# Side-chain requirements of a nanobody designed against peptidyl-tRNA hydrolase

The target was peptidyl-tRNA hydrolase from *Oppiella nova*: MTKNLVQYIVVRGDLKWPTGALIGNACHASVAAIVKHMSTDPETQEYVSQLDSMTKVVLKADSADILQDVCHRLDQNSVKYYLWREQPEDIITCVATTPKPRDLLKPLLSHLKLFK

The starting binder was a 126-residue nanobody (VHH): EVQLVESGGGLVQPGGSLRLSCAASGRTSSLNTMAWFRQAPGQEREFVAGIVLFTGKTLYADSVRGRFTNSRDNSKNTLYLQMNSLRAEDTAVYYCAADYQGTYAELQDIGQYKYWGQGTLVTVSS

Predicted starting complex, target first:
């Protein structure tokens, strides 16, 4: 029985950084969210057990304030996530949720656009 | 590293109030969760109140909800616990805890926190 598990990653779109740096930061947050919760979170365990189907949704936050609002929405709904703070700049660049059913995460984050 | 030092404990009568402080020093700019735990004699350490610093979201144990208030100053280096309407059951050593990560869903989890203070004693007695 396949759950529609998805990891949402919200990346700052207002940084004037190379595309590769933004992608690297998203990868950092994604891996960290998984590794931190692997031993205790059944949905995280299920998500990584199916290596061929680890769906992600990457969204854009056009400011630090928008990223903070995202985290506030996740906190209000008891969703776990990982904040990635990039060095040496010492700024939070993105957030990755733990894997959750799309129907739970999408309503929380549907006000943001895909990072294109 | 982060060091945490609690203060403000003491002896107070039932119904009274106290304000605890937790001063953080060291690499404090990256902290994301802070919490108060307490331990009464012969009991395990239990969650009292916690806050996600990035979002400001707070959580209180049911036993203290409405009586205790968690807050932080604008410098983000000190966490306060205002304790009102104190009861004998609130007698305990109060510990401050902190971590670089954590979310609202993890605030009650004692294993979430890497950094701990030495504690401050609160005694509620007539």
């Amino acid at each position: 029985m396949t759950k529609n598990l998805v990891q949402y990653i919200v990346v700052r779109g207002d940084l004037k950084w190379p595309t590769g740096a933004l992608i690297g930061n998203a990868c950092h947050a994604s891996v960290a969210a998984i590794v931190k919760h692997m031993s205790t979170d059944p949905e995280t365990q299920e998500y990584v057990s199916q290596l061929d189907s680890m769906t992600k949704v990457v969204l854009k936050a056009d400011s630090a304030d928008i990223l903070q609002d995202v985290c506030h929405r996740l906190d209000q709904n008891s969703v776990k996530y990982y904040l990635w703070r990039e060095q040496p700049e010492d700024i939070i660049t993105c957030v990755a949720t733990t894997p959750k059913p799309r129907d739970l995460l999408k309503p929380l984050l549907s006000h943001l656009k895909l990072f294109k | 590293e982060v060091q945490l030092v609690e203060s403000g404990g003491g002896l107070v009568q039932p119904g009274g109030s106290l304000r605890l402080s937790c001063a953080a020093s060291g690499r404090t700019s990256s902290l994301n969760t802070m919490a108060w735990f307490r331990q009464a004699p012969g009991q395990e350490r239990e969650f009292v109140a916690g806050i996600v610093l990035f979002t400001g979201k707070t959580l209180y144990a049911d036993s203290v909800r409405g009586r205790f208030t968690n807050s932080r100053d604008n410098s983000k280096n000190t966490l306060y616990l205002q304790m009102n309407s104190l009861r004998a059951e609130d007698t305990a050593v109060y510990y401050c805890a902190a971590d670089y990560q954590g979310t609202y869903a993890e605030l009650q989890d004692i294993g979430q926190y890497k950094y701990w203070g030495q504690g401050t004693l609160v005694t509620v007695s007539s």

Residues were numbered sequentially along each chain, without an antibody scheme. The site on the target comprised helical residues (K36, H37, Q68, C71, H72, D75), a loop (S78 to K80) and strand residues (Y81 to L83, R85, D90). The binder's CDR2 lay mainly against the helix bearing Q68 to D75, CDR3 spanned D75 to L83 and reached K36 and H37, and CDR1 touched R85. All structures and effects described here came from computational prediction, and none was measured.

## Trial 1. F54L+K57S

In CDR2, F54 packed against target Q68, C71, L83 and I92, while K57 lay against target D75 and Q76. F54L+K57S probably improved binding, and the variant became the running best.

L54 kept a backbone hydrogen bond to Q68 and packed against only Q68 and C71. S57 touched D75 alone, and binder T55 lost its packing there. The larger side chains were evidently dispensable, but these contacts did not explain the gain, and neither mutation could be credited separately.

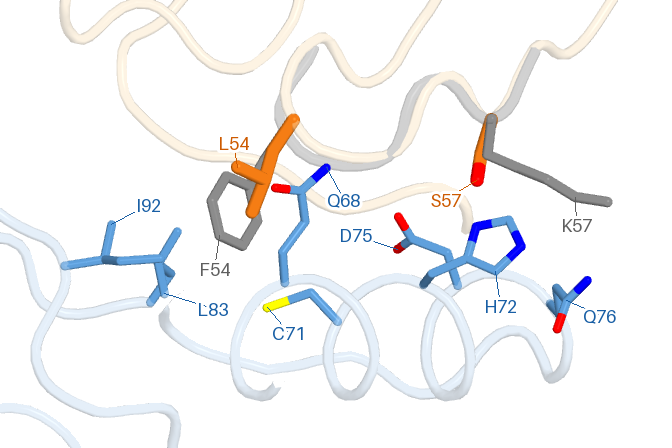
F54L+K57S near Q68, C71, D75 and L83, with old side chains in gray, new ones in orange and target residues in blue. In every panel, a dashed line is a polar contact in that particular model; the description keeps to bonds found in a majority of the models.

## Trial 2. Q101L

Q101 in CDR3 rested on target Y82 and hydrogen-bonded to the backbone of L83. Following Q101L, the binder was predicted to bind far more weakly than the running best.

No reliable pose emerged. Leucine's side chain cannot form hydrogen bonds, so the mutation may have removed an anchor to the target strand.

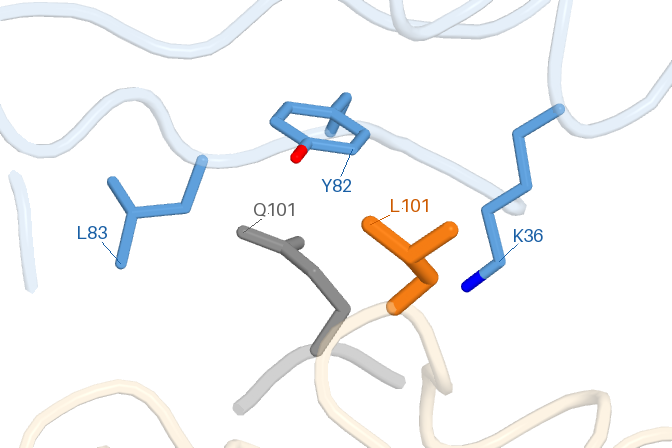
Q101L beside target K36, Y82 and L83.

## Trial 3. G102R

G102 in CDR3 only grazed target K36. In terms of predicted binding, the G102R variant was severely impaired.

The binder could not be placed with confidence. Arginine may have been crowded or repelled near K36, or the loop may have needed the backbone freedom of glycine.

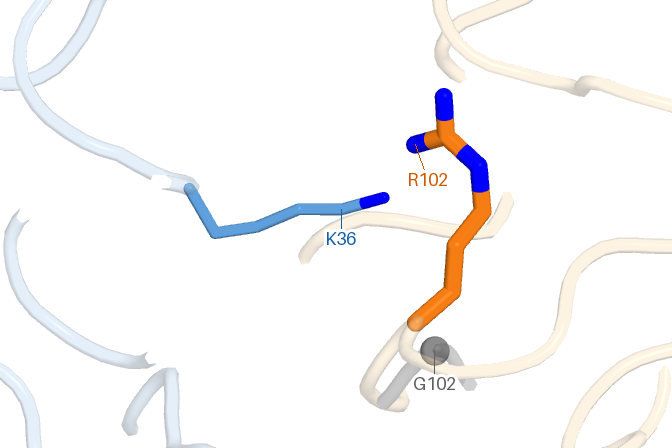
G102R beside target K36.

## Trial 4. S29Q+E106D

S29 in CDR1 lay in marginal contact with target D90. E106 in CDR3 formed a salt bridge with target K36, hydrogen-bonded to H37 and packed against K80. Modeling suggested that, upon S29Q+E106D, the binder lost much of its affinity.

Q29 remained marginal, whereas D106 paired with K80 and gave up K36 and H37. The shorter reach of aspartate was a plausible cause, although this trial did not separate the two mutations.

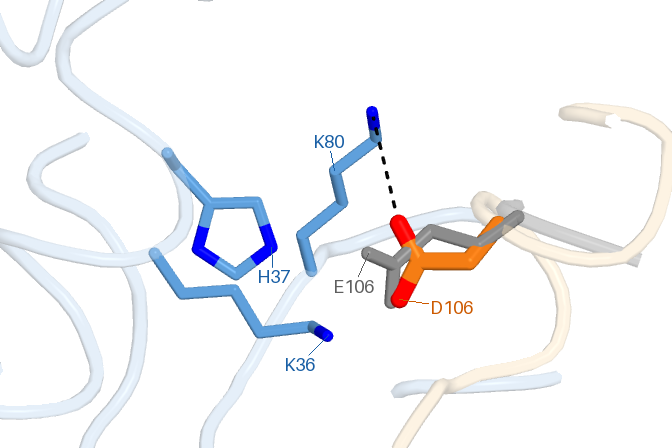
E106D with target K36, H37 and K80.

## Trial 5. S57Y+Y104R

S57 in CDR2 and Y104 in CDR3 both lay against target D75, to which Y104 also made a backbone hydrogen bond. S57Y+Y104R probably impaired binding severely.

The modeled complex was too uncertain to interpret. Although arginine could in principle pair with D75, added bulk at position 57, loss of the ring at 104, or both may have disturbed the fit.

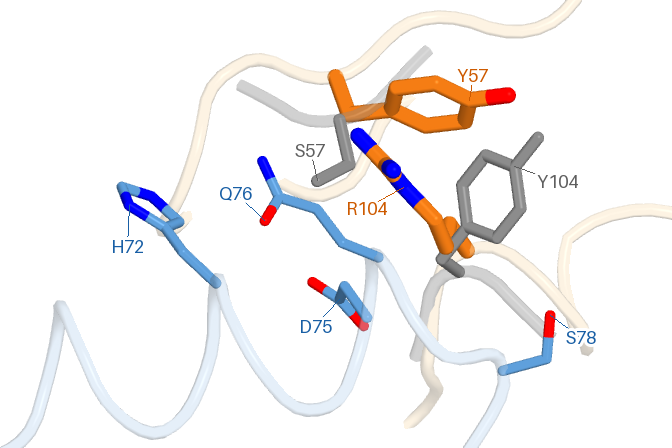
S57Y+Y104R near target H72, D75, Q76 and S78.

## Trial 6. Q101W+E106D

Within CDR3, Q101 engaged target Y82 and L83, and E106 engaged target K36, H37 and K80. Following Q101W+E106D, the binder was expected to bind much more weakly.

No dependable pose was obtained. Two polar attachments were altered together, one by a bulky ring and the other by shortening, and either could have contributed.

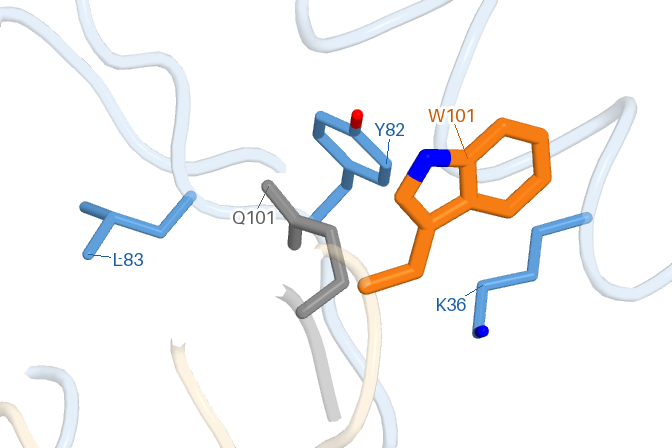
Q101W beside target K36, Y82 and L83.

## Trial 7. Y104M

Binder Y104 met target D75 through packing and a backbone hydrogen bond. In predicted binding, the Y104M variant was impaired.

M104 preserved both interactions, so the contacts did not account for the loss. The rigid aromatic ring may have supported the shape of CDR3 better than a flexible chain did.

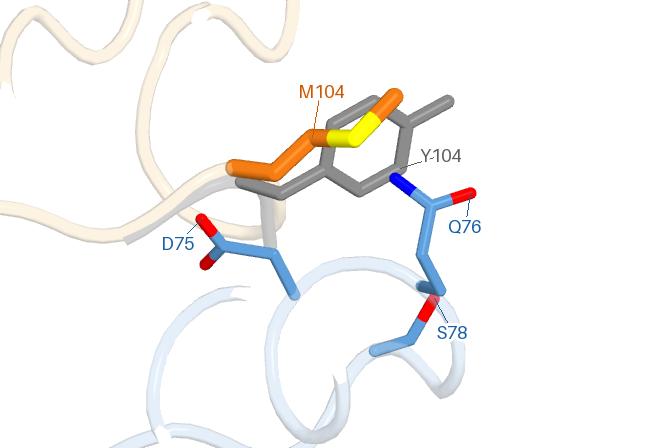
Y104M near target D75, Q76 and S78.

## Trial 8. Y104E

The running best still held Y104 against target D75. Modeling suggested that, upon Y104E, the binder lost a great deal of affinity.

Its position on the target became uncertain. Besides removing the ring, the mutation would have put a carboxylate near D75, and repulsion might explain why it cost more than methionine.

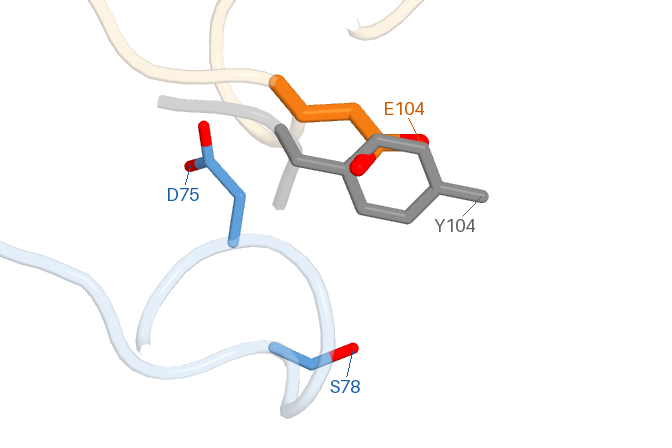
Y104E near target D75 and S78.

## Trial 9. E106D

Binder E106, which contacted target K36, H37 and K80, was now mutated alone. E106D probably caused a large loss of binding.

D106 kept a salt bridge with K36 but lost H37 and K80. Charge alone was therefore insufficient, and glutamate's extra methylene seemed necessary to reach all three partners. This mutation could have accounted for the losses in trials 4 and 6, although that did not show S29Q or Q101W to be harmless.

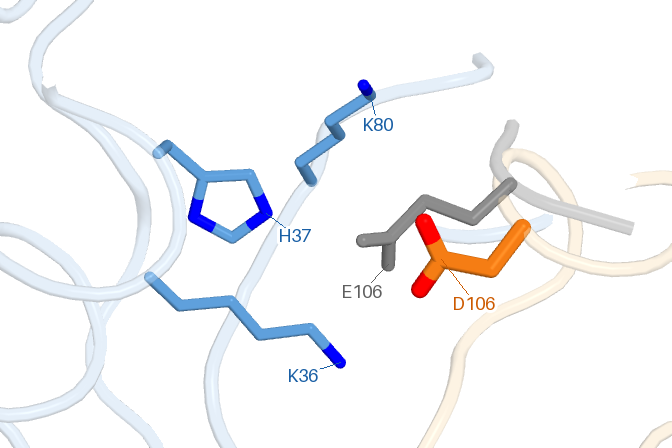
E106D beside target K36, H37 and K80.

## Trial 10. S57T+Y104D

Binder S57 and Y104 both contacted target D75. Following S57T+Y104D, the binder was predicted to bind far more weakly.

The variant had no trustworthy pose. As with Y104E, repulsion from D75 was plausible, but a contribution from S57T could not be excluded.

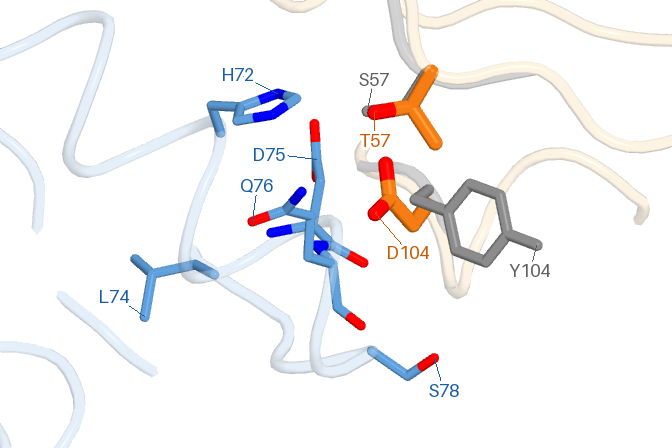
S57T+Y104D, laid onto the earlier design's pose, near target H72, D75, Q76 and S78.

## Trial 11. N32Q

N32 in CDR1 made no consistent contact with the target. Predicted binding of the N32Q variant was improved, and the mutation joined F54L+K57S in the running best.

Q32 lightly brushed target Y81 and L83, while a hydrogen bond between binder S30 and target D90 disappeared. The longer amide may have fitted better against the strand, although such slight contacts offered only a partial explanation.

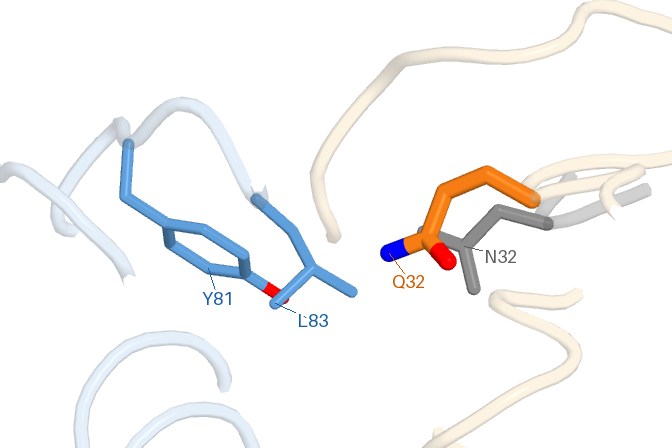
N32Q beside target Y81 and L83.

## Trial 12. V52N

In the running best, V52 in CDR2 made only glancing contact with target D75 and Y81. Modeling suggested that, upon V52N, the binder gained affinity, and the mutation was carried forward.

N52 hydrogen-bonded to both residues. Binder L54 gained packing against target L83, and binder T55 gained packing against D75 and a backbone hydrogen bond to H72, although binder S29 lost a hydrogen bond to D90. The amide probably satisfied polar groups that valine could not, helping to seat CDR2.

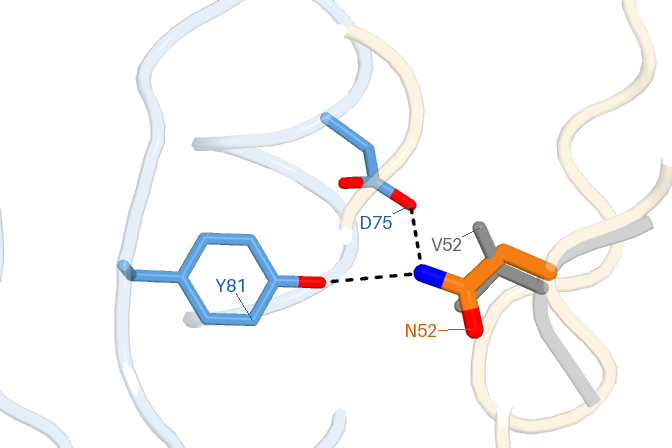
V52N with target D75 and Y81.

## Trial 13. T103D

T103 in CDR3 rested against target K80 and Y81. T103D probably made little difference to binding and was not retained.

D103 kept that packing and added a hydrogen bond to the Y81 backbone, but binder T55 lost its backbone bond to target H72. The two changes may have offset each other.

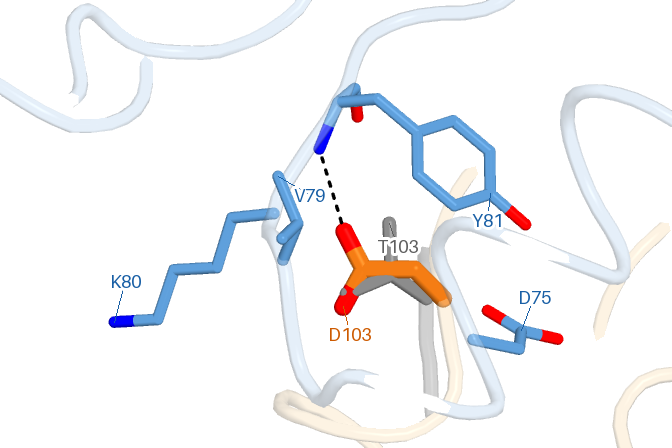
T103D near target D75, V79, K80 and Y81.

## Trial 14. T55E

T55 in CDR2 packed against target C71, H72 and D75, with a hydrogen bond to D75 and a backbone bond to H72. Following T55E, the binder was predicted to bind much more weakly.

No convincing pose was found. A longer, negatively charged side chain was probably ill suited to a close fit beside D75.

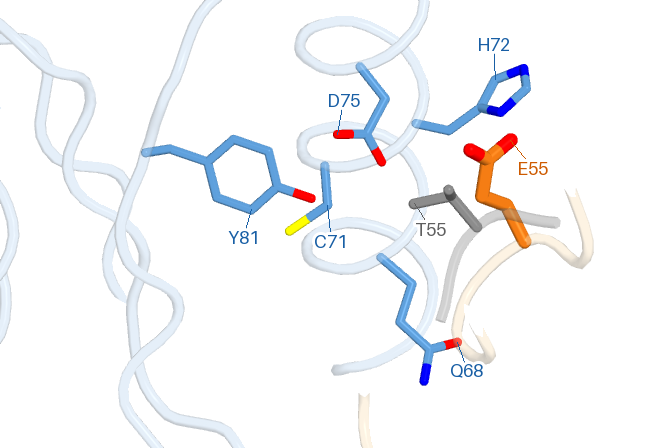
T55E near target C71, H72 and D75.

## Trial 15. L54I

Binder L54 lay against target Q68, C71 and L83 and made a backbone hydrogen bond to Q68. In predicted binding, the L54I variant was essentially unchanged, and the running best kept leucine.

I54 still touched Q68 and L83 but lost C71 and the hydrogen bond. The position apparently tolerated some variation in aliphatic shape.

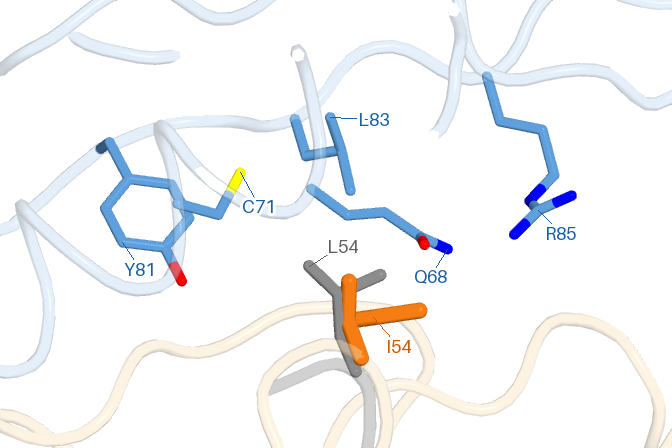
L54I near target Q68, C71 and L83.

## Trial 16. T55S

Binder T55 sat against target C71, H72 and D75 and hydrogen-bonded to the latter two. Modeling suggested that, upon T55S, the binder lost much of its affinity.

S55 still touched H72 and D75 but lost C71 and both hydrogen bonds. Binder N52 also lost its bond to target Y81, and binder L54 came away from Q68. Since serine retains the hydroxyl, threonine's methyl group probably supplied packing that positioned the surrounding loop.

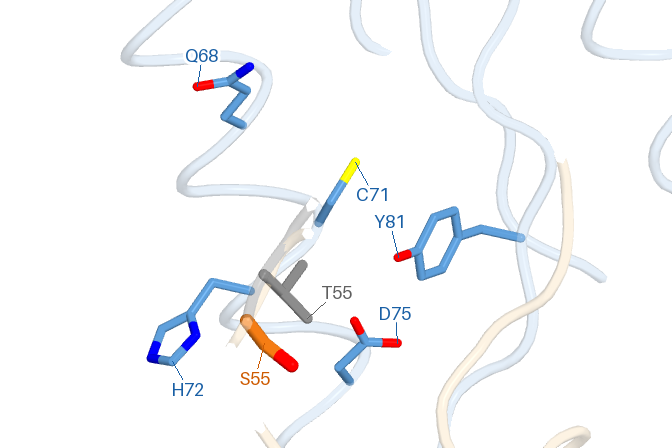
T55S near target Q68, C71, H72, D75 and Y81.

## The final design and the preferences of the site

The best design overall carried N32Q+V52N+F54L+K57S: EVQLVESGGGLVQPGGSLRLSCAASGRTSSLQTMAWFRQAPGQEREFVAGINLLTGSTLYADSVRGRFTNSRDNSKNTLYLQMNSLRAEDTAVYYCAADYQGTYAELQDIGQYKYWGQGTLVTVSS

Its interface was modeled with confidence, and its predicted binding was far better than that of the starting design.

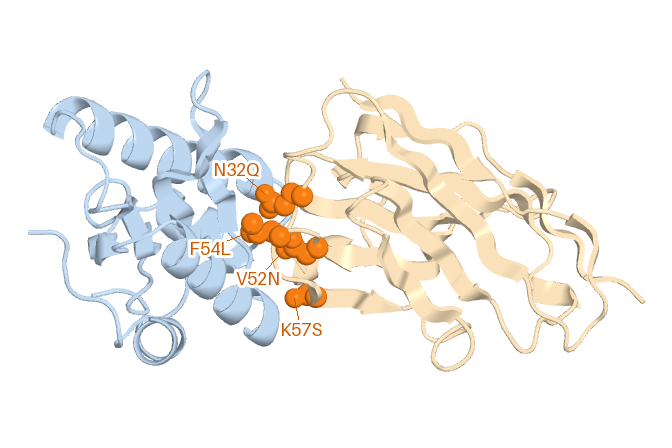
The final complex, with the target in pale blue, the binder in pale orange and the side chains that differ from the start as orange spheres.

The predictions favored a binder that surrounded target D75 with neutral hydrogen-bonding partners: N52, T55, S57 (which also bonded to D75 in the final model) and the backbone of Y104. Threonine was strongly preferred at binder position 55, whereas either leucine or isoleucine served at 54, against target Q68 and L83. In CDR1, glutamine was preferred to asparagine at 32.

In CDR3, they favored glutamine at 101 for the target's L83 backbone, glycine at 102, tyrosine at 104, and glutamate at 106 to span target K36, H37 and K80. Position 103 accepted threonine or aspartate. They disfavored acidic residues at 55 and 104, leucine at 101 and arginine at 102, as well as the seemingly conservative T55S and E106D, each of which removed only one carbon.